# Substitutions in a minibinder against nucleoside diphosphate kinase

Target, nucleoside diphosphate kinase: MASETTFIMVKPDGVRRGLIGEVISRFERKGFRLEQARLLTPSEELAARHYAEHDGKPFYGSLLDFITSGPVMAMEWSGESAVSAARATIGVTDPAEAAPGSIRGDHATEVQENLVHGSDSVDSAARELEIWFS

Starting binder, 84 residues: MSRAERARERSRAAMRQAVAIARQLDPGDREPFLDASYYPIMRIERAGENSRGLQERFASMLRRVYEEYGVDRRLIERLIRIIR

The predicted pose of the binder on its target:
């Protein structure tokens, strides 16, 4: 059976805090395999493709400014139920509800709550991987 | 408590309010909204307390964004008070 794959990105605030290695270590300890990795500062074009579904929302401009503000680590990971398992490892967006042992539960403060992105579905993972690794 | 520590405390409080606001949004918008909120708040933290023009610019941006998104007015005013 082919392993499910997902897109995971350490965001600019996570890279600035020096969390790339910890994120990788956590996913490898969970039994996921790193397939691709790219350290880059996203161009405006790349960021706009990634966030295309939010184009027109009031927060869109600030969102693009954020994601292009510094280097990110974009990654492809594979493993059993990789999409849902990666999101459980990352933790829920609300840090007060994020499980101890998840990345957000262990590292997020109310200032830096979205350190890492993980695809929310298999379809989103396929789209995001195509955008970031094509 | 130093100036930097006070600024970090305001940023933490502002992000707690941003999280409370995000809970009212469609699930797919929550994470992008929080990233979009985090950026202006972090810029204010990095700039320090003497950046009134920057604080007012980001407060105006946040009010405009949140009002258009239909966020409860009391929550918006609380967030702006925290930032200022």
């Amino acid at each position: 059976m082919a392993s499910e794959t997902t897109f995971i990105m350490v965001k600019p605030d996570g890279v600035r805090r020096g969390l790339i290695g910890e994120v990788i270590s956590r996913f490898e300890r969970k039994g996921f395999r790193l397939e691709q990795a790219r350290l880059l500062t996203p161009s405006e074009e790349l960021a706009a493709r990634h966030y295309a579904e939010h184009d027109g929302k009031p927060f869109y401009g600030s969102l693009l400014d954020f994601i292009t503000s510094g280097p990110v680590m974009a990654m492809e990971w594979s493993g059993e139920s990789a999409v849902s398992a990666a999101r459980a490892t990352i933790g829920v967006t609300d840090p007060a509800e994020a499980a101890p042992g998840s990345i957000r539960g262990d590292h997020a403060t109310e200032v830096q709550e979205n350190l890492v992105h993980g695809s929310d579905s298999v379809d989103s993972a396929a789209r995001e991987l195509e955008i970031w690794f094509s | 408590m130093s100036r930097a520590e006070r600024a970090r405390e305001r940023s933490r409080a502002a992000m707690r309010q941003a999280v409370a606001i995000a809970r009212q949004l469609d699930p797919g918008d929550r994470e992008p909204f929080l990233d979009a909120s985090y950026y202006p708040i972090m810029r204010i933290e990095r700039a320090g307390e003497n950046s009134r023009g920057l604080q007012e610019r980001f407060a105006s941006m946040l009010r405009r964004v949140y009002e258009e998104y239909g966020v409860d007015r009391r929550l918006i005013e609380r967030l702006i008070r925290i930032i200022r």

The target site pairs a hydrophobic surface (Pro58, Phe59, Leu63, Phe66) with charged residues, including Lys11, Lys57, Arg104 and Asp94. The binder's helix 2 lies across it, flanked by helices 1 and 3. All structures and binding outcomes here are computed predictions, not laboratory measurements.

Every substitution is in the binder. Each mutant is built on and compared with the baseline, the best design so far.

## Arginine in place of Asp35

Would arginine in place of Asp35 make the binder hold the target any differently? Yes, far more weakly, by prediction. On helix 2, Asp35 forms a salt bridge with target Lys11 and rests against target Phe66. The mutant cannot be placed reliably, plausibly because a long, positive side chain now faces the lysine. Asp35 stays.

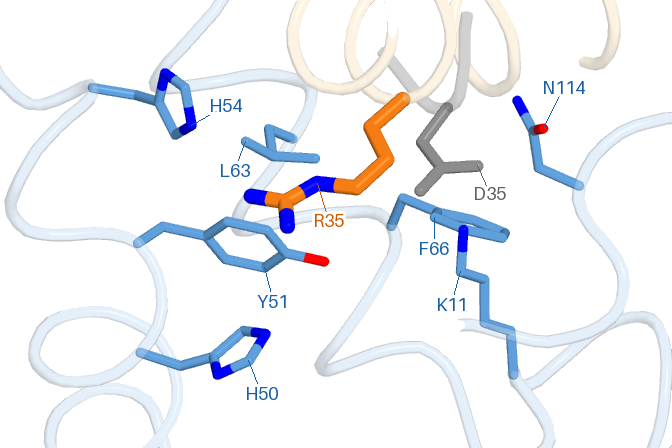
Arginine in place of Asp35, overlaid on the baseline pose near target Lys11 and Phe66, with the old side chain gray, the new orange and target residues blue. Only one of the repeated predictions is pictured each time, with dashes for its possible hydrogen bonds; the text follows the consensus of the predictions, so the two can differ.

## Methionine in place of Asp35

Does methionine in place of Asp35 do anything to binding? Yes, it weakens predicted binding. Methionine lies against target Lys11, Leu63 and Phe66, but the salt bridge disappears, and binder Met15 and Tyr38 leave target Val111. Extra packing apparently cannot replace the charge pair, and the baseline stands.

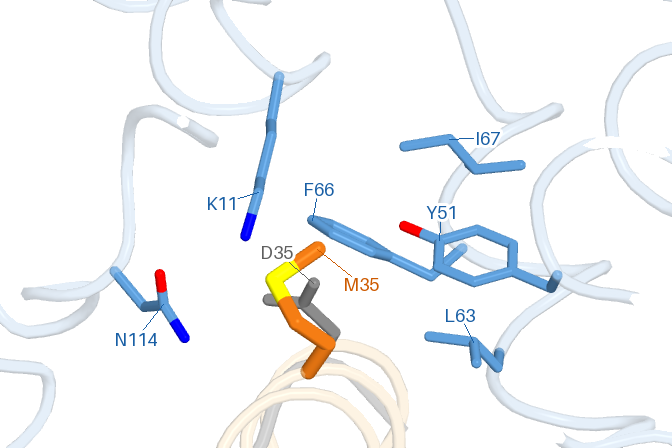
Methionine in place of Asp35, near target Lys11, Leu63 and Phe66.

## Aspartate in place of Glu31, histidine in place of Tyr38

Could aspartate in place of Glu31, with histidine in place of Tyr38, boost affinity? No, predicted affinity falls sharply. From helix 2, Glu31 pairs with target Lys11 and Arg104, while Tyr38 meets target Asp13, Phe66 and Val111. The mutant has no dependable pose and is dropped. A shorter acid may not reach, and a smaller, polar ring may pack poorly, but these effects cannot be separated.

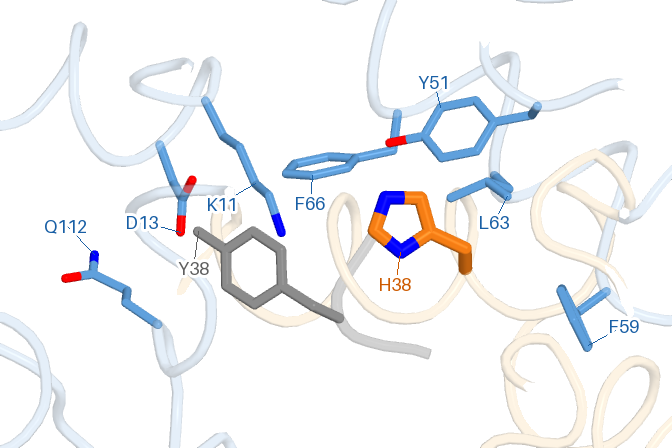
Histidine in place of Tyr38, overlaid on the baseline pose near target Asp13 and Phe66.

## Phenylalanine in place of Ala36

Would phenylalanine in place of Ala36 change how tightly the binder holds? Yes, it is expected to hold more weakly. On helix 2, Ala36 nestles against target Phe59, Ser62 and Leu63, with a backbone hydrogen bond to that serine. The ring keeps those neighbours but loses the bond, and binder Phe33 parts from target Phe59. The space seems too tight for it, and alanine stays.

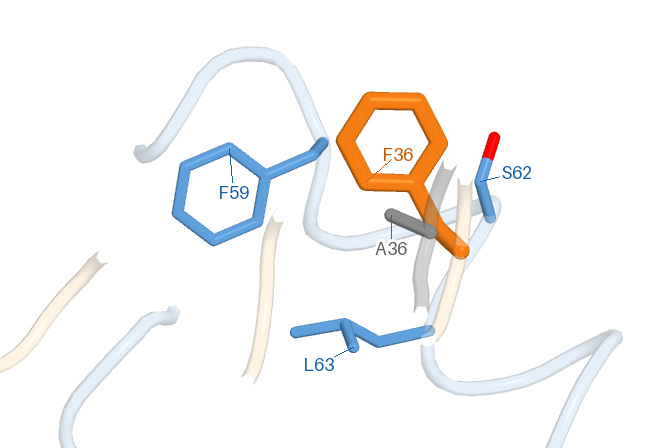
Phenylalanine in place of Ala36, beside target Phe59, Ser62 and Leu63.

## Histidine in place of Asp29

Does histidine in place of Asp29 affect binding at all? Yes, it greatly weakens modelled binding. Early in helix 2, Asp29 makes a hydrogen bond to target His54, a salt bridge to target Lys57 and contact with target Phe59. No trustworthy arrangement emerges for the mutant, perhaps because a mostly neutral ring cannot stand in for the carboxylate. Asp29 remains.

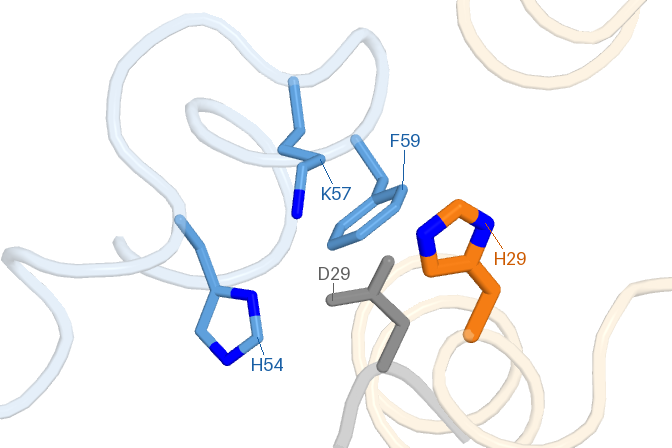
Histidine in place of Asp29, near target His54, Lys57 and Phe59.

## Leucine in place of Asp35, arginine in place of Ala36

Could leucine in place of Asp35, with arginine in place of Ala36, strengthen binding? No, computed binding is much weaker. The pose is uncertain, but leucine removes the charge facing target Lys11, and arginine puts bulk where alanine fits closely. Either could be responsible, given the earlier mutants at these positions. Neither is kept.

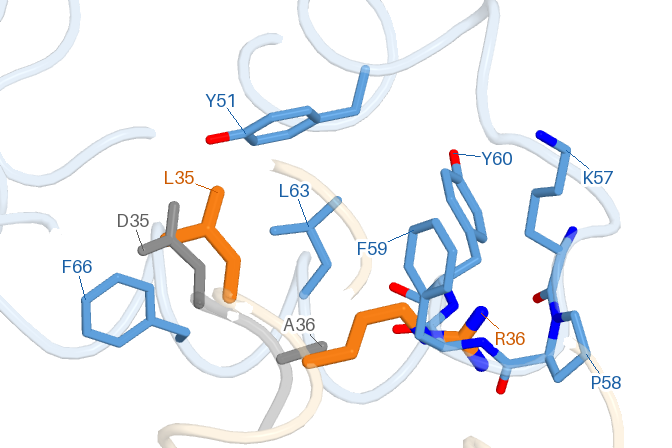
Leucine in place of Asp35 and arginine in place of Ala36, overlaid on the baseline pose near target Phe59, Leu63 and Phe66.

## Tryptophan in place of Tyr69

Would tryptophan in place of Tyr69 leave binding any different? Yes, it is predicted to be far stronger. On helix 3, tyrosine covers target Pro58 and Phe59. Tryptophan keeps both and also reaches target Lys57. Its broader ring probably buries more of this loop, although binder Tyr38 loses touch with target Val111. This mutant becomes the baseline.

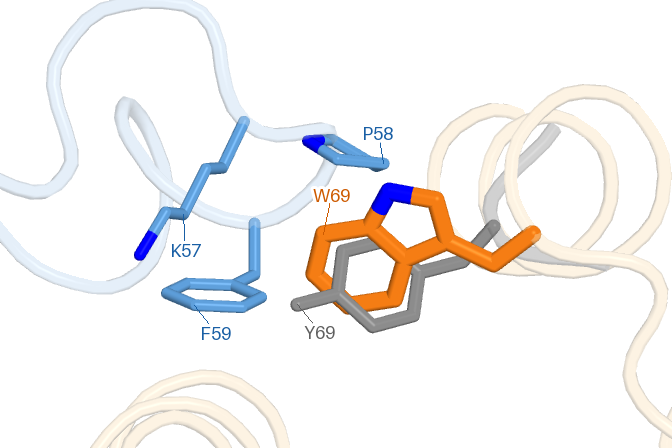
Tryptophan in place of Tyr69, beside target Lys57, Pro58 and Phe59.

## Arginine in place of Val19, phenylalanine in place of Tyr38

Does arginine in place of Val19, with phenylalanine in place of Tyr38, do anything to binding? Yes, the pair strengthens predicted binding. On helix 1, valine only grazes target Asp94, whereas arginine forms a salt bridge with target Glu113 and a hydrogen bond to the backbone of target Glu110. The ring at 38, now without its hydroxyl, stays on target Asp13 and Phe66 and trades target Glu113 for Val111 and Gln112. The new charge pair, the repacking or both could explain the gain. Both substitutions join the baseline.

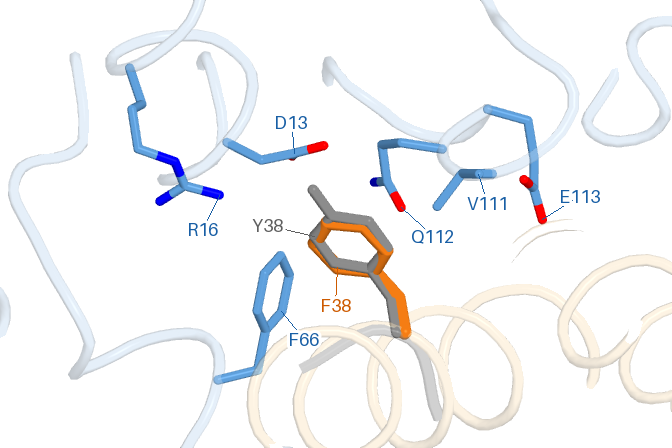
Phenylalanine in place of Tyr38, near target Asp13, Phe66, Val111 and Gln112.

## Lysine in place of Met15

Could lysine in place of Met15 raise affinity? No, predicted affinity stays about level. On helix 1, methionine rests on target Val111, which lysine only brushes. Binder Arg19 loses its hydrogen bond to target Glu110, and binder Phe38 loses some packing. The contacts do not explain why this costs so little. Met15 stays.

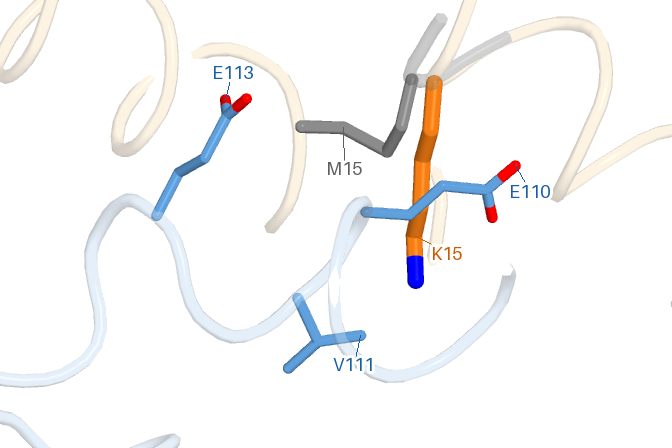
Lysine in place of Met15, near target Glu110, Val111 and Glu113.

## Alanine in place of Glu68

Would alanine in place of Glu68 make the binder bind differently? No, modelled binding is essentially unchanged. This helix 3 glutamate only skims target Gly56 and Pro58, and alanine still skims the proline, suggesting a peripheral position. Elsewhere, binder Asp29 gains a hydrogen bond to target His54, while binder Glu31 loses its bridge to target Lys11. The baseline stands.

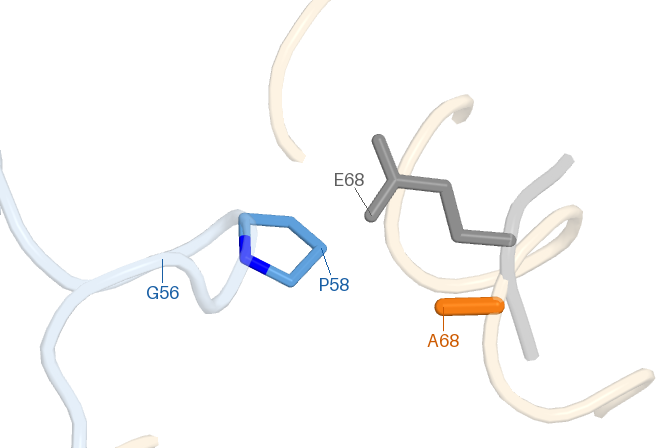
Alanine in place of Glu68, near target Gly56 and Pro58.

## Alanine in place of Gln17, arginine in place of Met42

Does alanine in place of Gln17, with arginine in place of Met42, alter binding? Not really, the pair is predicted to be neutral. Position 17, on helix 1, makes no lasting target contact either way. On helix 2, position 42 exchanges packing against target Val111 for a salt bridge with target Asp13, but its new charge sits near target Arg16. Gains and losses may cancel. Neither substitution is kept.

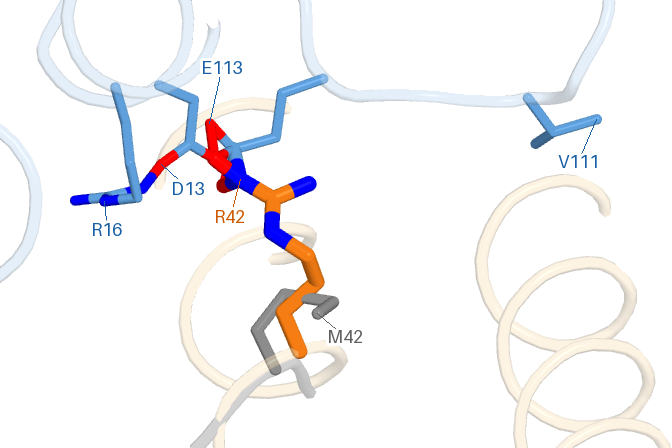
Arginine in place of Met42, near target Asp13, Arg16 and Val111.

## Histidine in place of Glu31

Could histidine in place of Glu31 improve binding? No, predicted binding drops steeply. Glutamate bridges target Lys11 and Arg104 and touches target Asn114, while histidine finds no stable partner. Helix 1 also loses its salt bridges to target Asp94 and Glu110. This positive pocket appears to need an acid, and Glu31 remains.

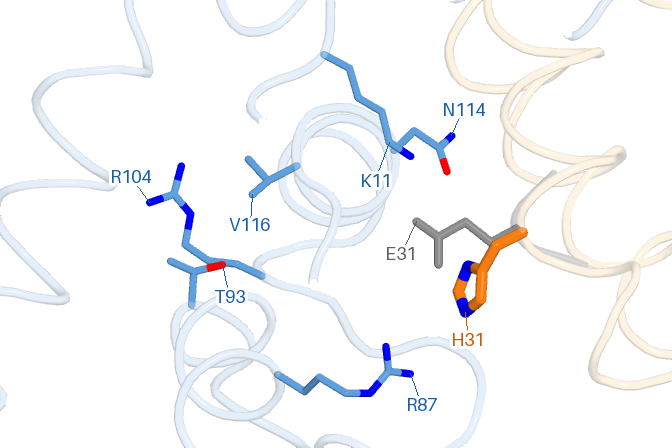
Histidine in place of Glu31, near target Lys11, Arg104 and Asn114.

## Tyrosine in place of Arg23

Would tyrosine in place of Arg23 change the binder's grip? Yes, it is computed to be weaker. Arginine ties helix 1 to target Asp94 through a salt bridge, whereas tyrosine makes only glancing contact with target Glu97. Losing the charge pair is the likely cost. Arg23 stays.

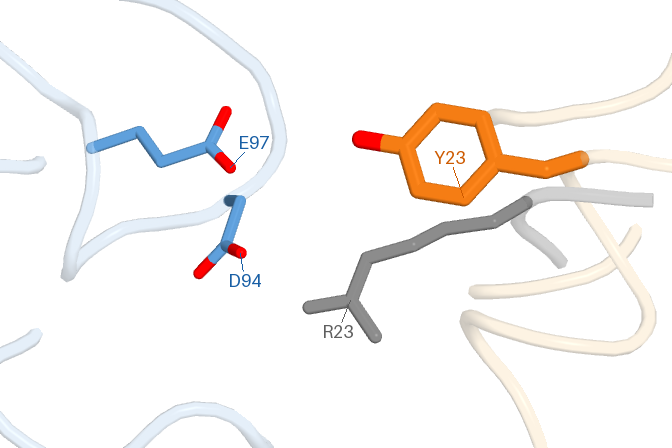
Tyrosine in place of Arg23, near target Asp94 and Glu97.

## Tyrosine in place of Arg63

Does tyrosine in place of Arg63 matter to binding? Not really, predicted binding is about the same. Neither side chain at this helix 3 position engages the target consistently, which probably explains the indifference. The baseline is unchanged.

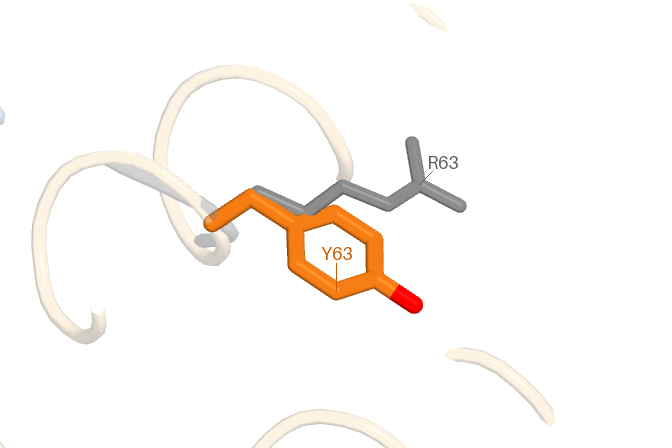
Tyrosine in place of Arg63, with no target residue close enough to draw.

## Tryptophan in place of Phe33, asparagine in place of Pro40

Could tryptophan in place of Phe33, with asparagine in place of Pro40, boost affinity? No, it is expected to stay level. Both sit on helix 2, where either ring at 33 leans on target Phe59. Asparagine forms a hydrogen bond with target Ser62, which proline hardly reaches, but binder Ala36 loses its own bond to that serine. This looks like an even trade, and neither is carried forward.

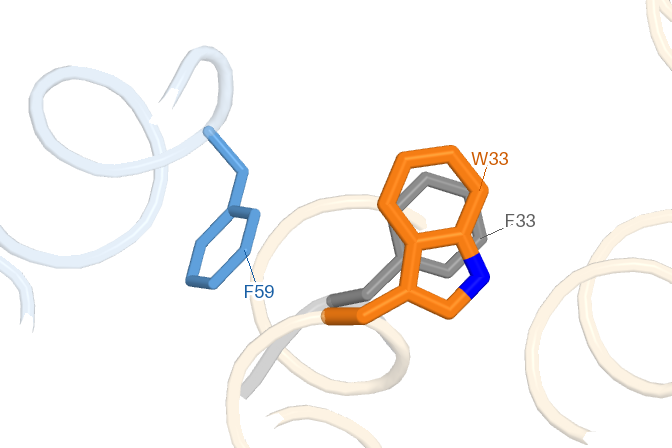
Tryptophan in place of Phe33, beside target Phe59.

## Lysine in place of Met15, tyrosine in place of Trp69

Would lysine in place of Met15, with tyrosine in place of Trp69, leave binding any different? Yes, it is predicted to be weaker. Tyrosine gives up target Lys57, lysine scarcely meets target Val111, and helix 1 loses polar contacts with target Glu110. Since the lysine alone is about neutral, losing tryptophan is the likelier cause. The baseline holds.

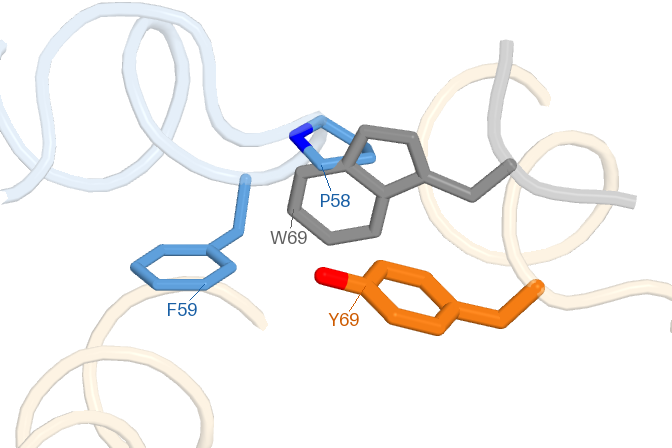
Tyrosine in place of Trp69 near target Pro58 and Phe59, with the baseline binder overlaid on the mutant's pose.

## Glutamate in place of Arg16 and of Arg64

Does glutamate in place of both binder Arg16 and Arg64 affect binding? Yes, it weakens modelled binding. On helix 1, position 16 loses its salt bridge with target Glu110, and neighbouring Arg19 loses its hydrogen bond there. On helix 3, position 64 touches target Pro58 either way. Repulsion from the target's acidic loop is plausible, though neither substitution is tested alone. Both are dropped.

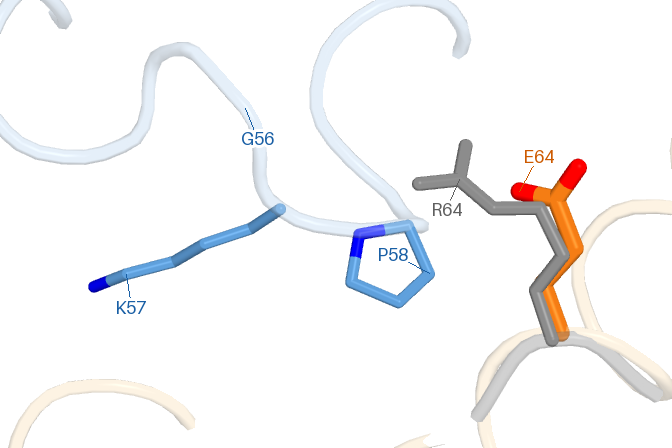
Glutamate in place of Arg64, near target Gly56, Lys57 and Pro58.

## The resulting design

The best design carries arginine in place of Val19, phenylalanine in place of Tyr38 and tryptophan in place of Tyr69. It is predicted to bind far better than the start, with a confidently modelled interface.

Final binder: MSRAERARERSRAAMRQARAIARQLDPGDREPFLDASFYPIMRIERAGENSRGLQERFASMLRRVYEEWGVDRRLIERLIRIIR

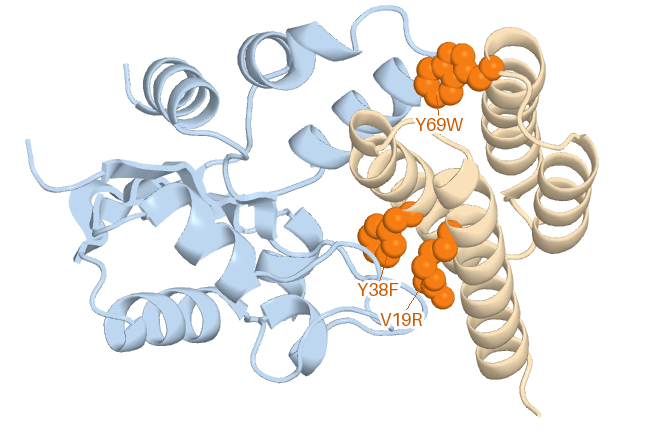
The final complex, with the target pale blue, the binder pale orange and side chains that differ from the start as orange spheres.

## What this target wants from a binder

On helix 2, the predictions favor acids facing the target's positive residues: aspartate at 29 for target Lys57, glutamate at 31 for target Lys11 and Arg104, and aspartate at 35 for target Lys11. They also favor a small residue at 36. Phenylalanine suits 38, although its benefit is seen only alongside arginine at 19.

On the flanks, they favor tryptophan at 69 over the target's Lys57, Pro58 and Phe59, and a positive helix 1, with arginines at 16, 19 and 23 facing target Glu110, Glu113 and Asp94. Of those arginines, only the one at 23 is tested alone.

Binder positions 15, 17, 33, 40, 42, 63 and 68 tolerate the substitutions tried, some in pairs, without predicted gain. The changes to avoid are replacing the three helix 2 acids, crowding position 36, shrinking the ring at 69 and removing the helix 1 arginines that pair with target acids.